The binder covers a patch of helices and loops on a CBS domain from Nitrosomonas, a surface where aliphatic side chains lie among acidic and basic ones. All structures and binding effects described here come from computation, and none has been measured.

Target sequence: MSTKLELPIQEFTTPYPVTAREDSSIEELLDLIKNLKVRHIPIMSDGKVTGIVSERDLKIISALSTREKFLVRAADLMTPDPIIFRGSTSIEDVILKMSEKKIGSVLVSDEQGNLQGIFTVTDALDILVEILRGKK

Starting minibinder, 79 residues: MYEELKRLYEKLKELRVKFLKRYSPTTPSGQAIERALELGESLLKKYVGDDSEQAKAHLKFAINQHRRVIKRLERLLAQ

Predicted starting complex, target first:
Amino acid sequence: MSTKLELPIQEFTTPYPVTAREDSSIEELLDLIKNLKVRHIPIMSDGKVTGIVSERDLKIISALSTREKFLVRAADLMTPDPIIFRGSTSIEDVILKMSEKKIGSVLVSDEQGNLQGIFTVTDALDILVEILRGKK
Amino acid sequence: MYEELKRLYEKLKELRVKFLKRYSPTTPSGQAIERALELGESLLKKYVGDDSEQAKAHLKFAINQHRRVIKRLERLLAQ
Repeated sequence: MSTKLELPIQEFTTPYPVTAREDSSIEELLDLIKNLKVRHIPIMSDGKVTGIVSERDLKIISALSTREKFLVRAADLMTPDPIIFRGSTSIEDVILKMSEKKIGSVLVSDEQGNLQGIFTVTDALDILVEILRGKK
Repeated sequence: MYEELKRLYEKLKELRVKFLKRYSPTTPSGQAIERALELGESLLKKYVGDDSEQAKAHLKFAINQHRRVIKRLERLLAQ
């Protein structure tokens, strides 16, 4: 019981997220999602993560005209100031924080502070299912 | 949301005047102002009296965009 919940979050993250810039266009973001089959894109400025754009965020603006979409940049669409955990943080602590803050995704860094991955509520639910099935 | 975007749009137009006295429109901030104003104008025309969920979502998006640009400009102009 306690050993599964004490595992480091890095074991459960989607590694090596593709990133984009704050001035990235909607077309660029859509290409990343389509070509790399990702659902979340961390947004960077000056070497730091400043936000996250999700596939859901892009869906919100999908009915804008082509001209209107040209007026939108990643910084306009992103959720700013994402919560970042070190990869060594226990999964229990991460999930508790997500629950307390009512947030759907967090970022994971390595010990040097480099972006390592992303962890979502969907990932947490997948872990819950594995736990429930593994009670044998 | 329509009235809030209208208020922010008008405020951003005022800040643009002050911005251009000191800064080039070709800077990243100048370009962000123009994009926000053009989008704001388009949505304010498009969504007059529209309370659909799509209109609400687009208006909320533009409100957030305008707030970010205004905040950046207020910092620059305070220097």

Two binder helices meet the target. From helix 2, R35, E38 and L39 lie against target L71, while S42 and K46 make polar contacts with target E68. From helix 3, H58 hydrogen-bonds to the backbone of target I60, F61 sits among target I61, V72, D76 and L77, and Q65 hydrogen-bonds to target D76 and the L71 backbone. Every mutation is in the binder, and each variant is built on and compared with the best design so far.

What does E38W/A57M do to the starting design?

Result: It ranks far lower. Binder E38 originally rests on target L71 and binder A57 grazes target I60, but the variant cannot be placed reliably. The larger side chains may crowd the interface, though neither can be blamed alone.

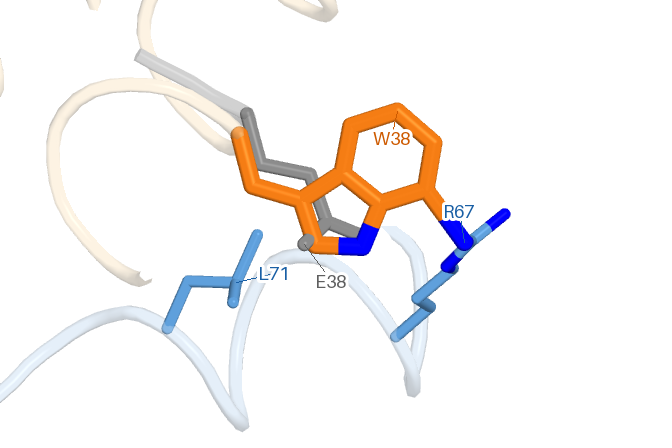
E38W beside target R67 and L71, with the old side chain gray, the new one orange and target residues blue. Only one of the repeated predictions is pictured each time, with dashes for its possible hydrogen bonds; a bond that most other predictions lack is treated as absent in the text.

How does K46Y fare?

Result: It is predicted to weaken binding greatly. Binder K46 forms a salt bridge with target E68, which a neutral tyrosine cannot replace. That loss is a plausible cause, although the variant has no dependable modelled complex to inspect.

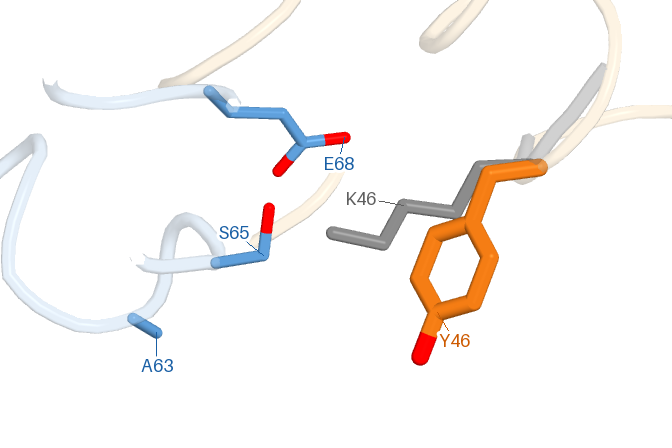
K46Y, with the variant laid onto the earlier design's pose, near target A63, S65 and E68.

What follows from L73V, in helix 3?

Result: The variant outperforms the start in silico, and V73 is carried forward. Neither leucine nor valine here keeps steady contact with the target, and binder S42 loses its packing against target E68. The contacts do not explain the gain.

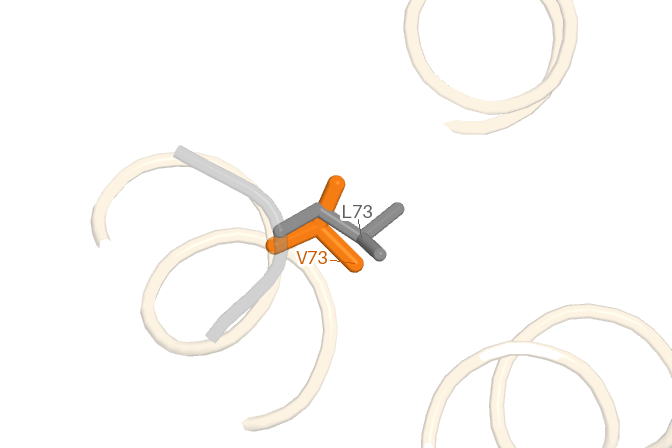
L73V, with no target residue near enough to be drawn.

With V73 in place, how does E38D/Q54R compare?

Result: Predicted affinity is much lower. In the best design so far, binder E38 both touches target L71 and forms a salt bridge with target R67. The shorter aspartate keeps only the L71 contact, while binder position 54 lies against target A63 before and after. The missing bridge may matter, but Q54R could also contribute.

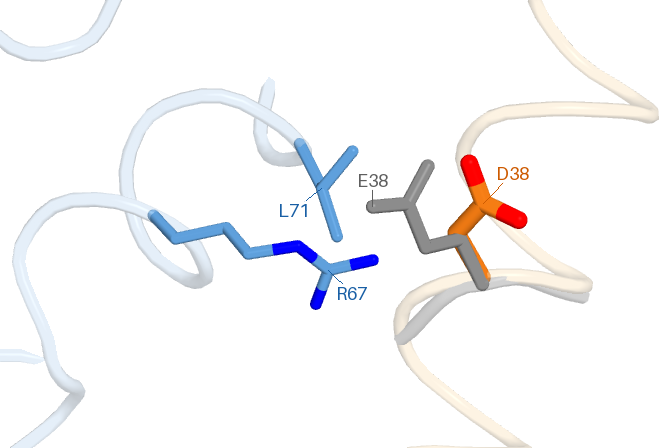
E38D with target R67 and L71.

Where does K46S/A57F rank?

Result: Far below the best design so far. No trustworthy binding arrangement emerges. Serine cannot reproduce the charge pair between binder K46 and target E68, and phenylalanine may be too bulky where binder A57 just reaches target I60. Either change could be responsible.

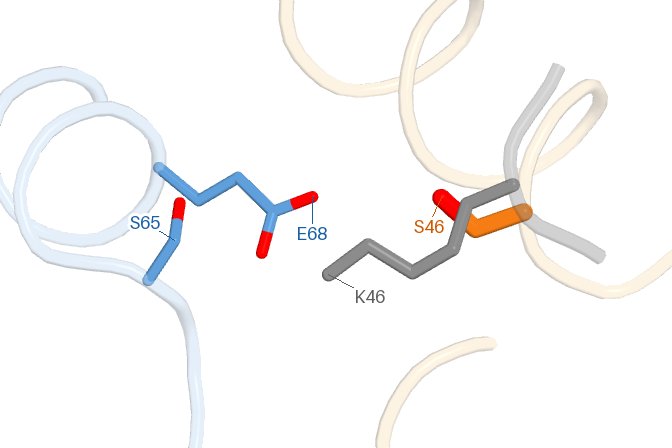
K46S with target S65 and E68.

What is the effect of L43R/Q65Y?

Result: The pair is far inferior by the score. Beforehand, binder L43 brushes target L64 and E68, and binder Q65 hydrogen-bonds to target D76. Afterwards the binder's placement is uncertain. A charge beside a target leucine and a ring in a polar site are both possible liabilities.

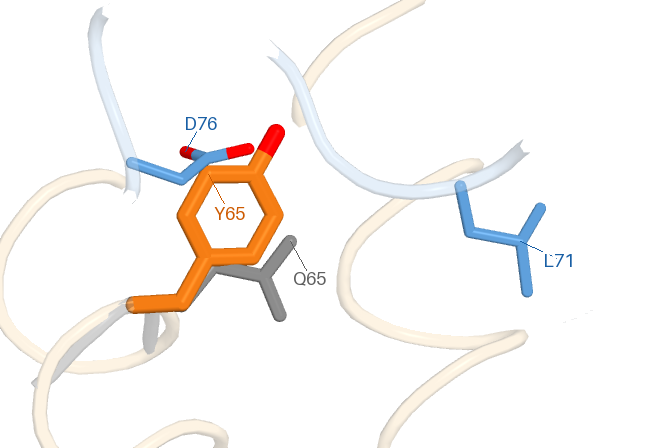
Q65Y, with the variant laid onto the earlier design's pose, near target L71 and D76.

And Q65Y on its own?

Result: It ranks lower, though less severely than the pair. Binder Y65 still touches and hydrogen-bonds to target D76, and it adds a bond to the target L71 backbone, so lost contacts do not explain the decline. The rigid ring may fit less comfortably than glutamine. The milder outcome suggests that L43R adds harm of its own in the pair.

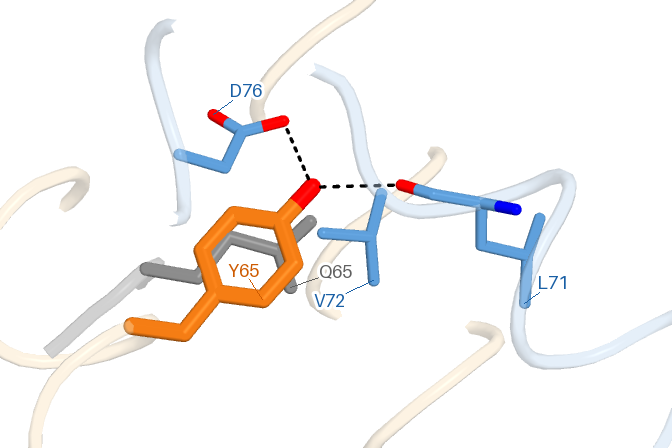
Q65Y with target L71, V72 and D76.

How does L39Q/F61L perform?

Result: It underperforms heavily in silico. Binder L39 lies against target E68 and L71, and binder F61 occupies the largely hydrophobic site formed by target I61, V72, D76 and L77. The variant yields no reliable pose. Making one contact polar while reshaping the other probably disrupts nonpolar packing, but their shares are unknown.

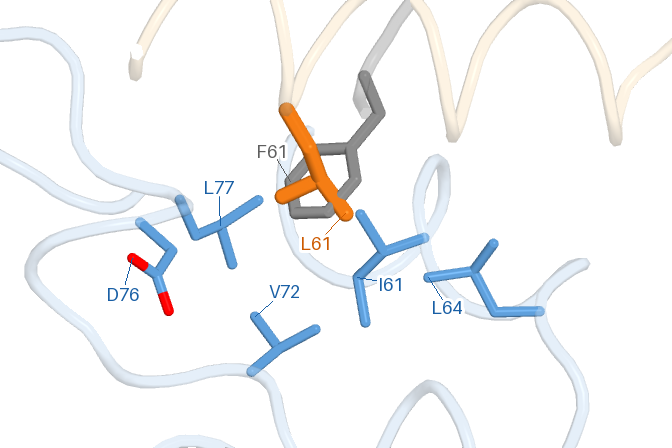
F61L among target I61, L64, V72, D76 and L77.

What happens with the single mutation E38Y?

Result: Binding is predicted to weaken sharply. Tyrosine stays against target L71 but gives up the salt bridge to target R67, and binder R68 loses contact with target D76. This variant isolates position 38, and suggests that covering L71 with a ring is a poor substitute for the charge and reach of glutamate.

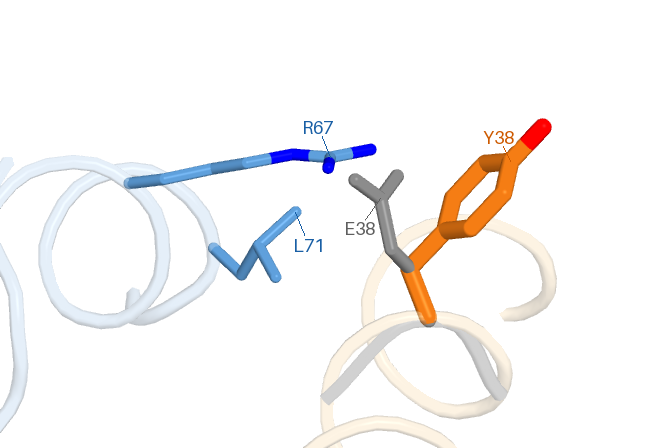
E38Y with target R67 and L71.

What does L43F/H58V change?

Result: It ranks higher and becomes the best design so far, with both mutations joining V73. Binder F43 packs against target L64 and E68, which leucine only skims. Binder V58 keeps contact with target L64 but lacks histidine's contact with target A63 and its hydrogen bond to the I60 backbone.

Nearby, binder A57 settles onto target I60, binder F61 trades target V72 and D76 for D57 and I60, and binder R68 leaves target D76. Fuller burial of target L64 could account for the gain, though neither mutation is tested alone.

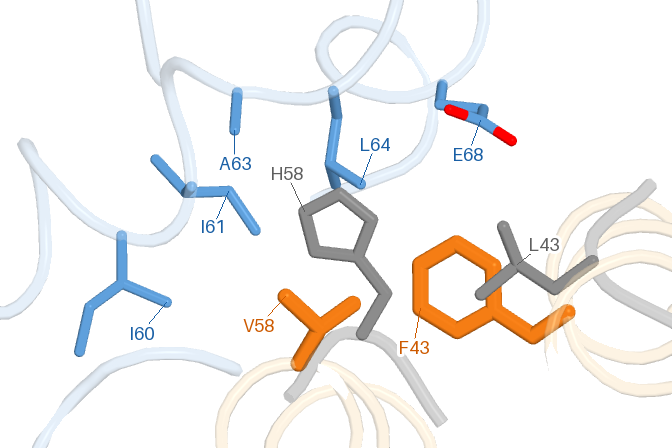
H58V and L43F with target I60, I61, A63, L64 and E68.

On this new background, how does E38D/Q65K do?

Result: It is much inferior by the score, for reasons the contacts leave unclear. Binder D38 retains the bridge to target R67. Binder K65 keeps glutamine's bond to the target L71 backbone and forms a salt bridge with target D76, which binder N64 and R68 also engage. Binder R35 parts from target R73, and binder F61 from target D57. Extra charge pairs evidently do not guarantee a better prediction.

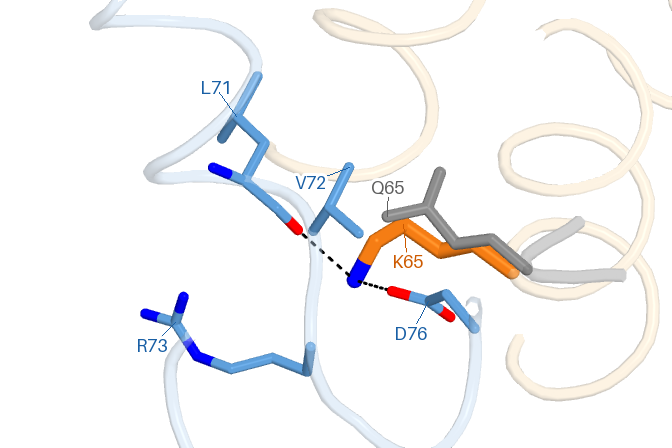
Q65K with target L71, V72, R73 and D76.

What about E38Q/Q65N at the same two positions?

Result: Predicted affinity falls steeply. Neutral binder Q38 still touches target L71 but has no bridge to target R67. Binder N65 holds on to target D76 but misses the L71 backbone, and binder F61 loses target D57. Lost charge at one position and lost length at the other may both count.

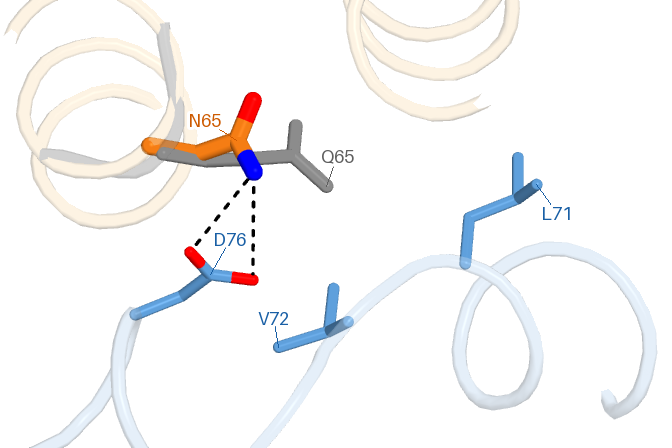
Q65N with target L71, V72 and D76.

How does K46V/F61H compare with the best design so far?

Result: It ranks much lower. The variant has no credible docked arrangement. Valine removes the salt bridge from binder K46 to target E68, and histidine puts a more polar ring where binder F61 meets target D57, I60, I61 and L77. Both are plausible costs, and the first agrees with the earlier replacements of K46.

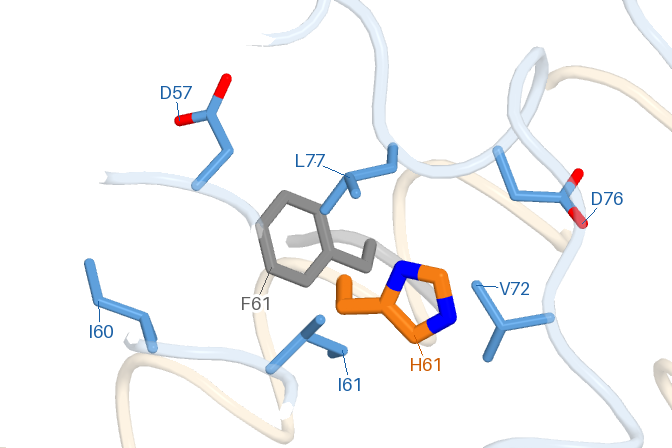
F61H among target D57, I60, I61, V72, D76 and L77.

What comes of V58H/F61I?

Result: The pair is predicted to strengthen binding, and both mutations are kept. Histidine returns to binder position 58, touching target I60 as well as L64 and restoring the hydrogen bond to the I60 backbone. Binder I61 lies against target V72, D76 and L77, giving up phenylalanine's contacts with target D57, I60 and I61, while binder A57 also leaves target I60. The branched side chain may fit this site while leaving room for histidine, but the two effects cannot be separated.

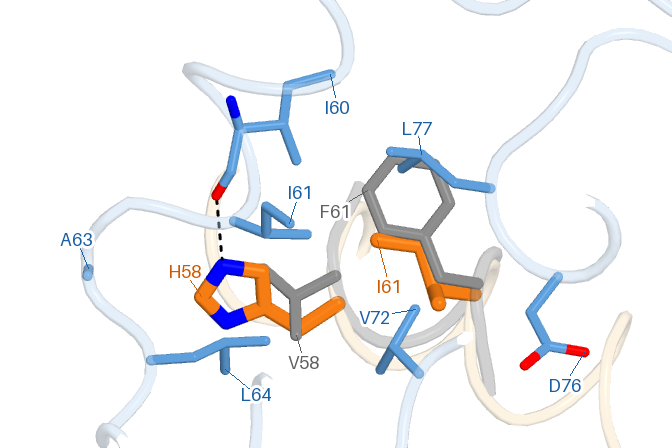
F61I and V58H with target I60, I61, A63, L64, V72, D76 and L77.

With the binder now carrying F43, H58, I61 and V73, what does N64K/R68N do?

Result: Predicted affinity is about the same, and the mutations are not kept. Binder N64 hardly reaches target D76, whereas K64 forms a salt bridge with target D57 and hydrogen-bonds to target T79 and the L77 backbone. Binder N68 exchanges arginine's bridge to target E22 for bonds to the backbone of target A75, D76 and M78. Binder I61 picks up target I60, but binder S42 and H58 lose their hydrogen bonds to the target. Gains and losses may simply cancel.

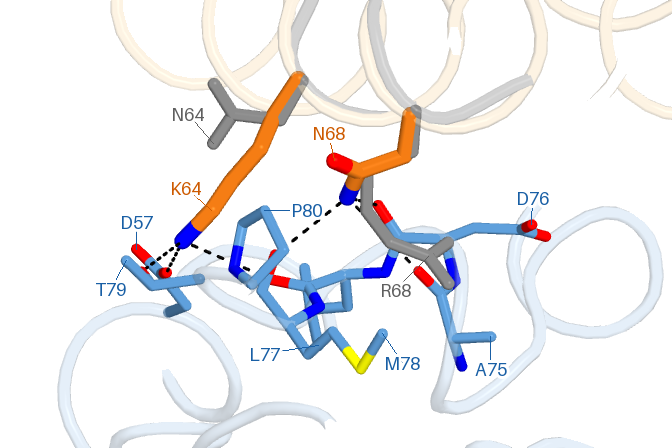
R68N and N64K, with the old binder laid onto the new pose, near target D57, A75, D76, L77, M78 and T79.

How does S42Y/Q54M fare?

Result: It ranks roughly level with the best design so far, which stays in place. Binder Y42 swaps serine's hydrogen bond to target E68 for packing against target R67 and L71, perhaps an even trade. Binder position 54 remains peripheral, grazing target A63 as glutamine and target I60 as methionine.

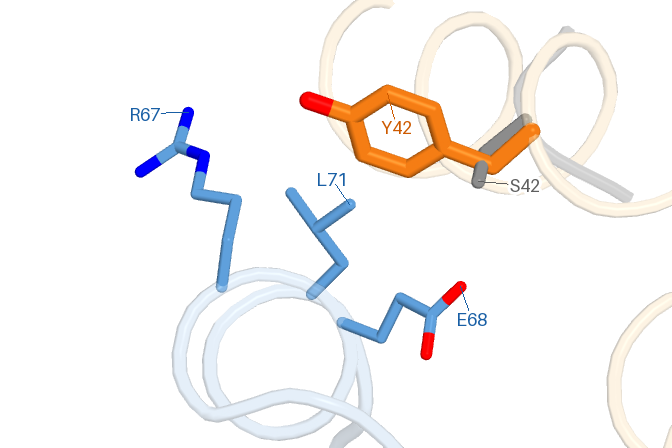
S42Y with target R67, E68 and L71.

The best design overall is the one produced by V58H/F61I. It differs from the start by L43F/F61I/L73V, ranks far higher, and has a confidently predicted interface.

Final sequence: MYEELKRLYEKLKELRVKFLKRYSPTTPSGQAIERALELGESFLKKYVGDDSEQAKAHLKIAINQHRRVIKRVERLLAQ

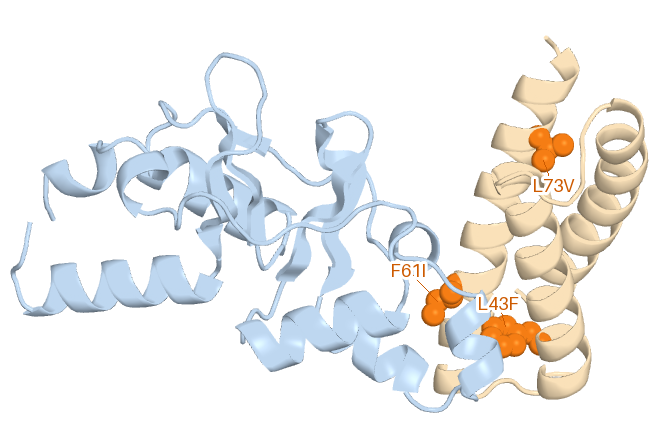
The whole final complex, with the target pale blue, the binder pale orange and the side chains that differ from the start as orange spheres.

Against this target, the predictions favor hydrophobic packing bordered by well-placed polar groups. On binder helix 2, that means glutamate at 38 for target R67 and lysine at 46 for target E68, each supported by a single mutation that ranks far lower. Between them, nonpolar binder L39 and F43 cover target L71 and L64, respectively.

On binder helix 3, the favored combination is histidine at 58 for the target I60 backbone, isoleucine at 61 for target V72 and L77, and glutamine at 65 to span target D76 and the L71 backbone. The evidence for binder positions 39, 43, 58 and 61 comes only from paired mutations. Valine at binder position 73 is favored without any steady target contact, while positions 42, 54, 64 and 68 accept some changes with little predicted effect.

The predictions argue against removing either charge at binder positions 38 and 46, and against tyrosine at 65. Less certainly, because the mutations come in pairs, they also disfavor aspartate at 38, lysine or asparagine at 65, bulky residues at 57, and polar or charged side chains at 39, 43 and 61.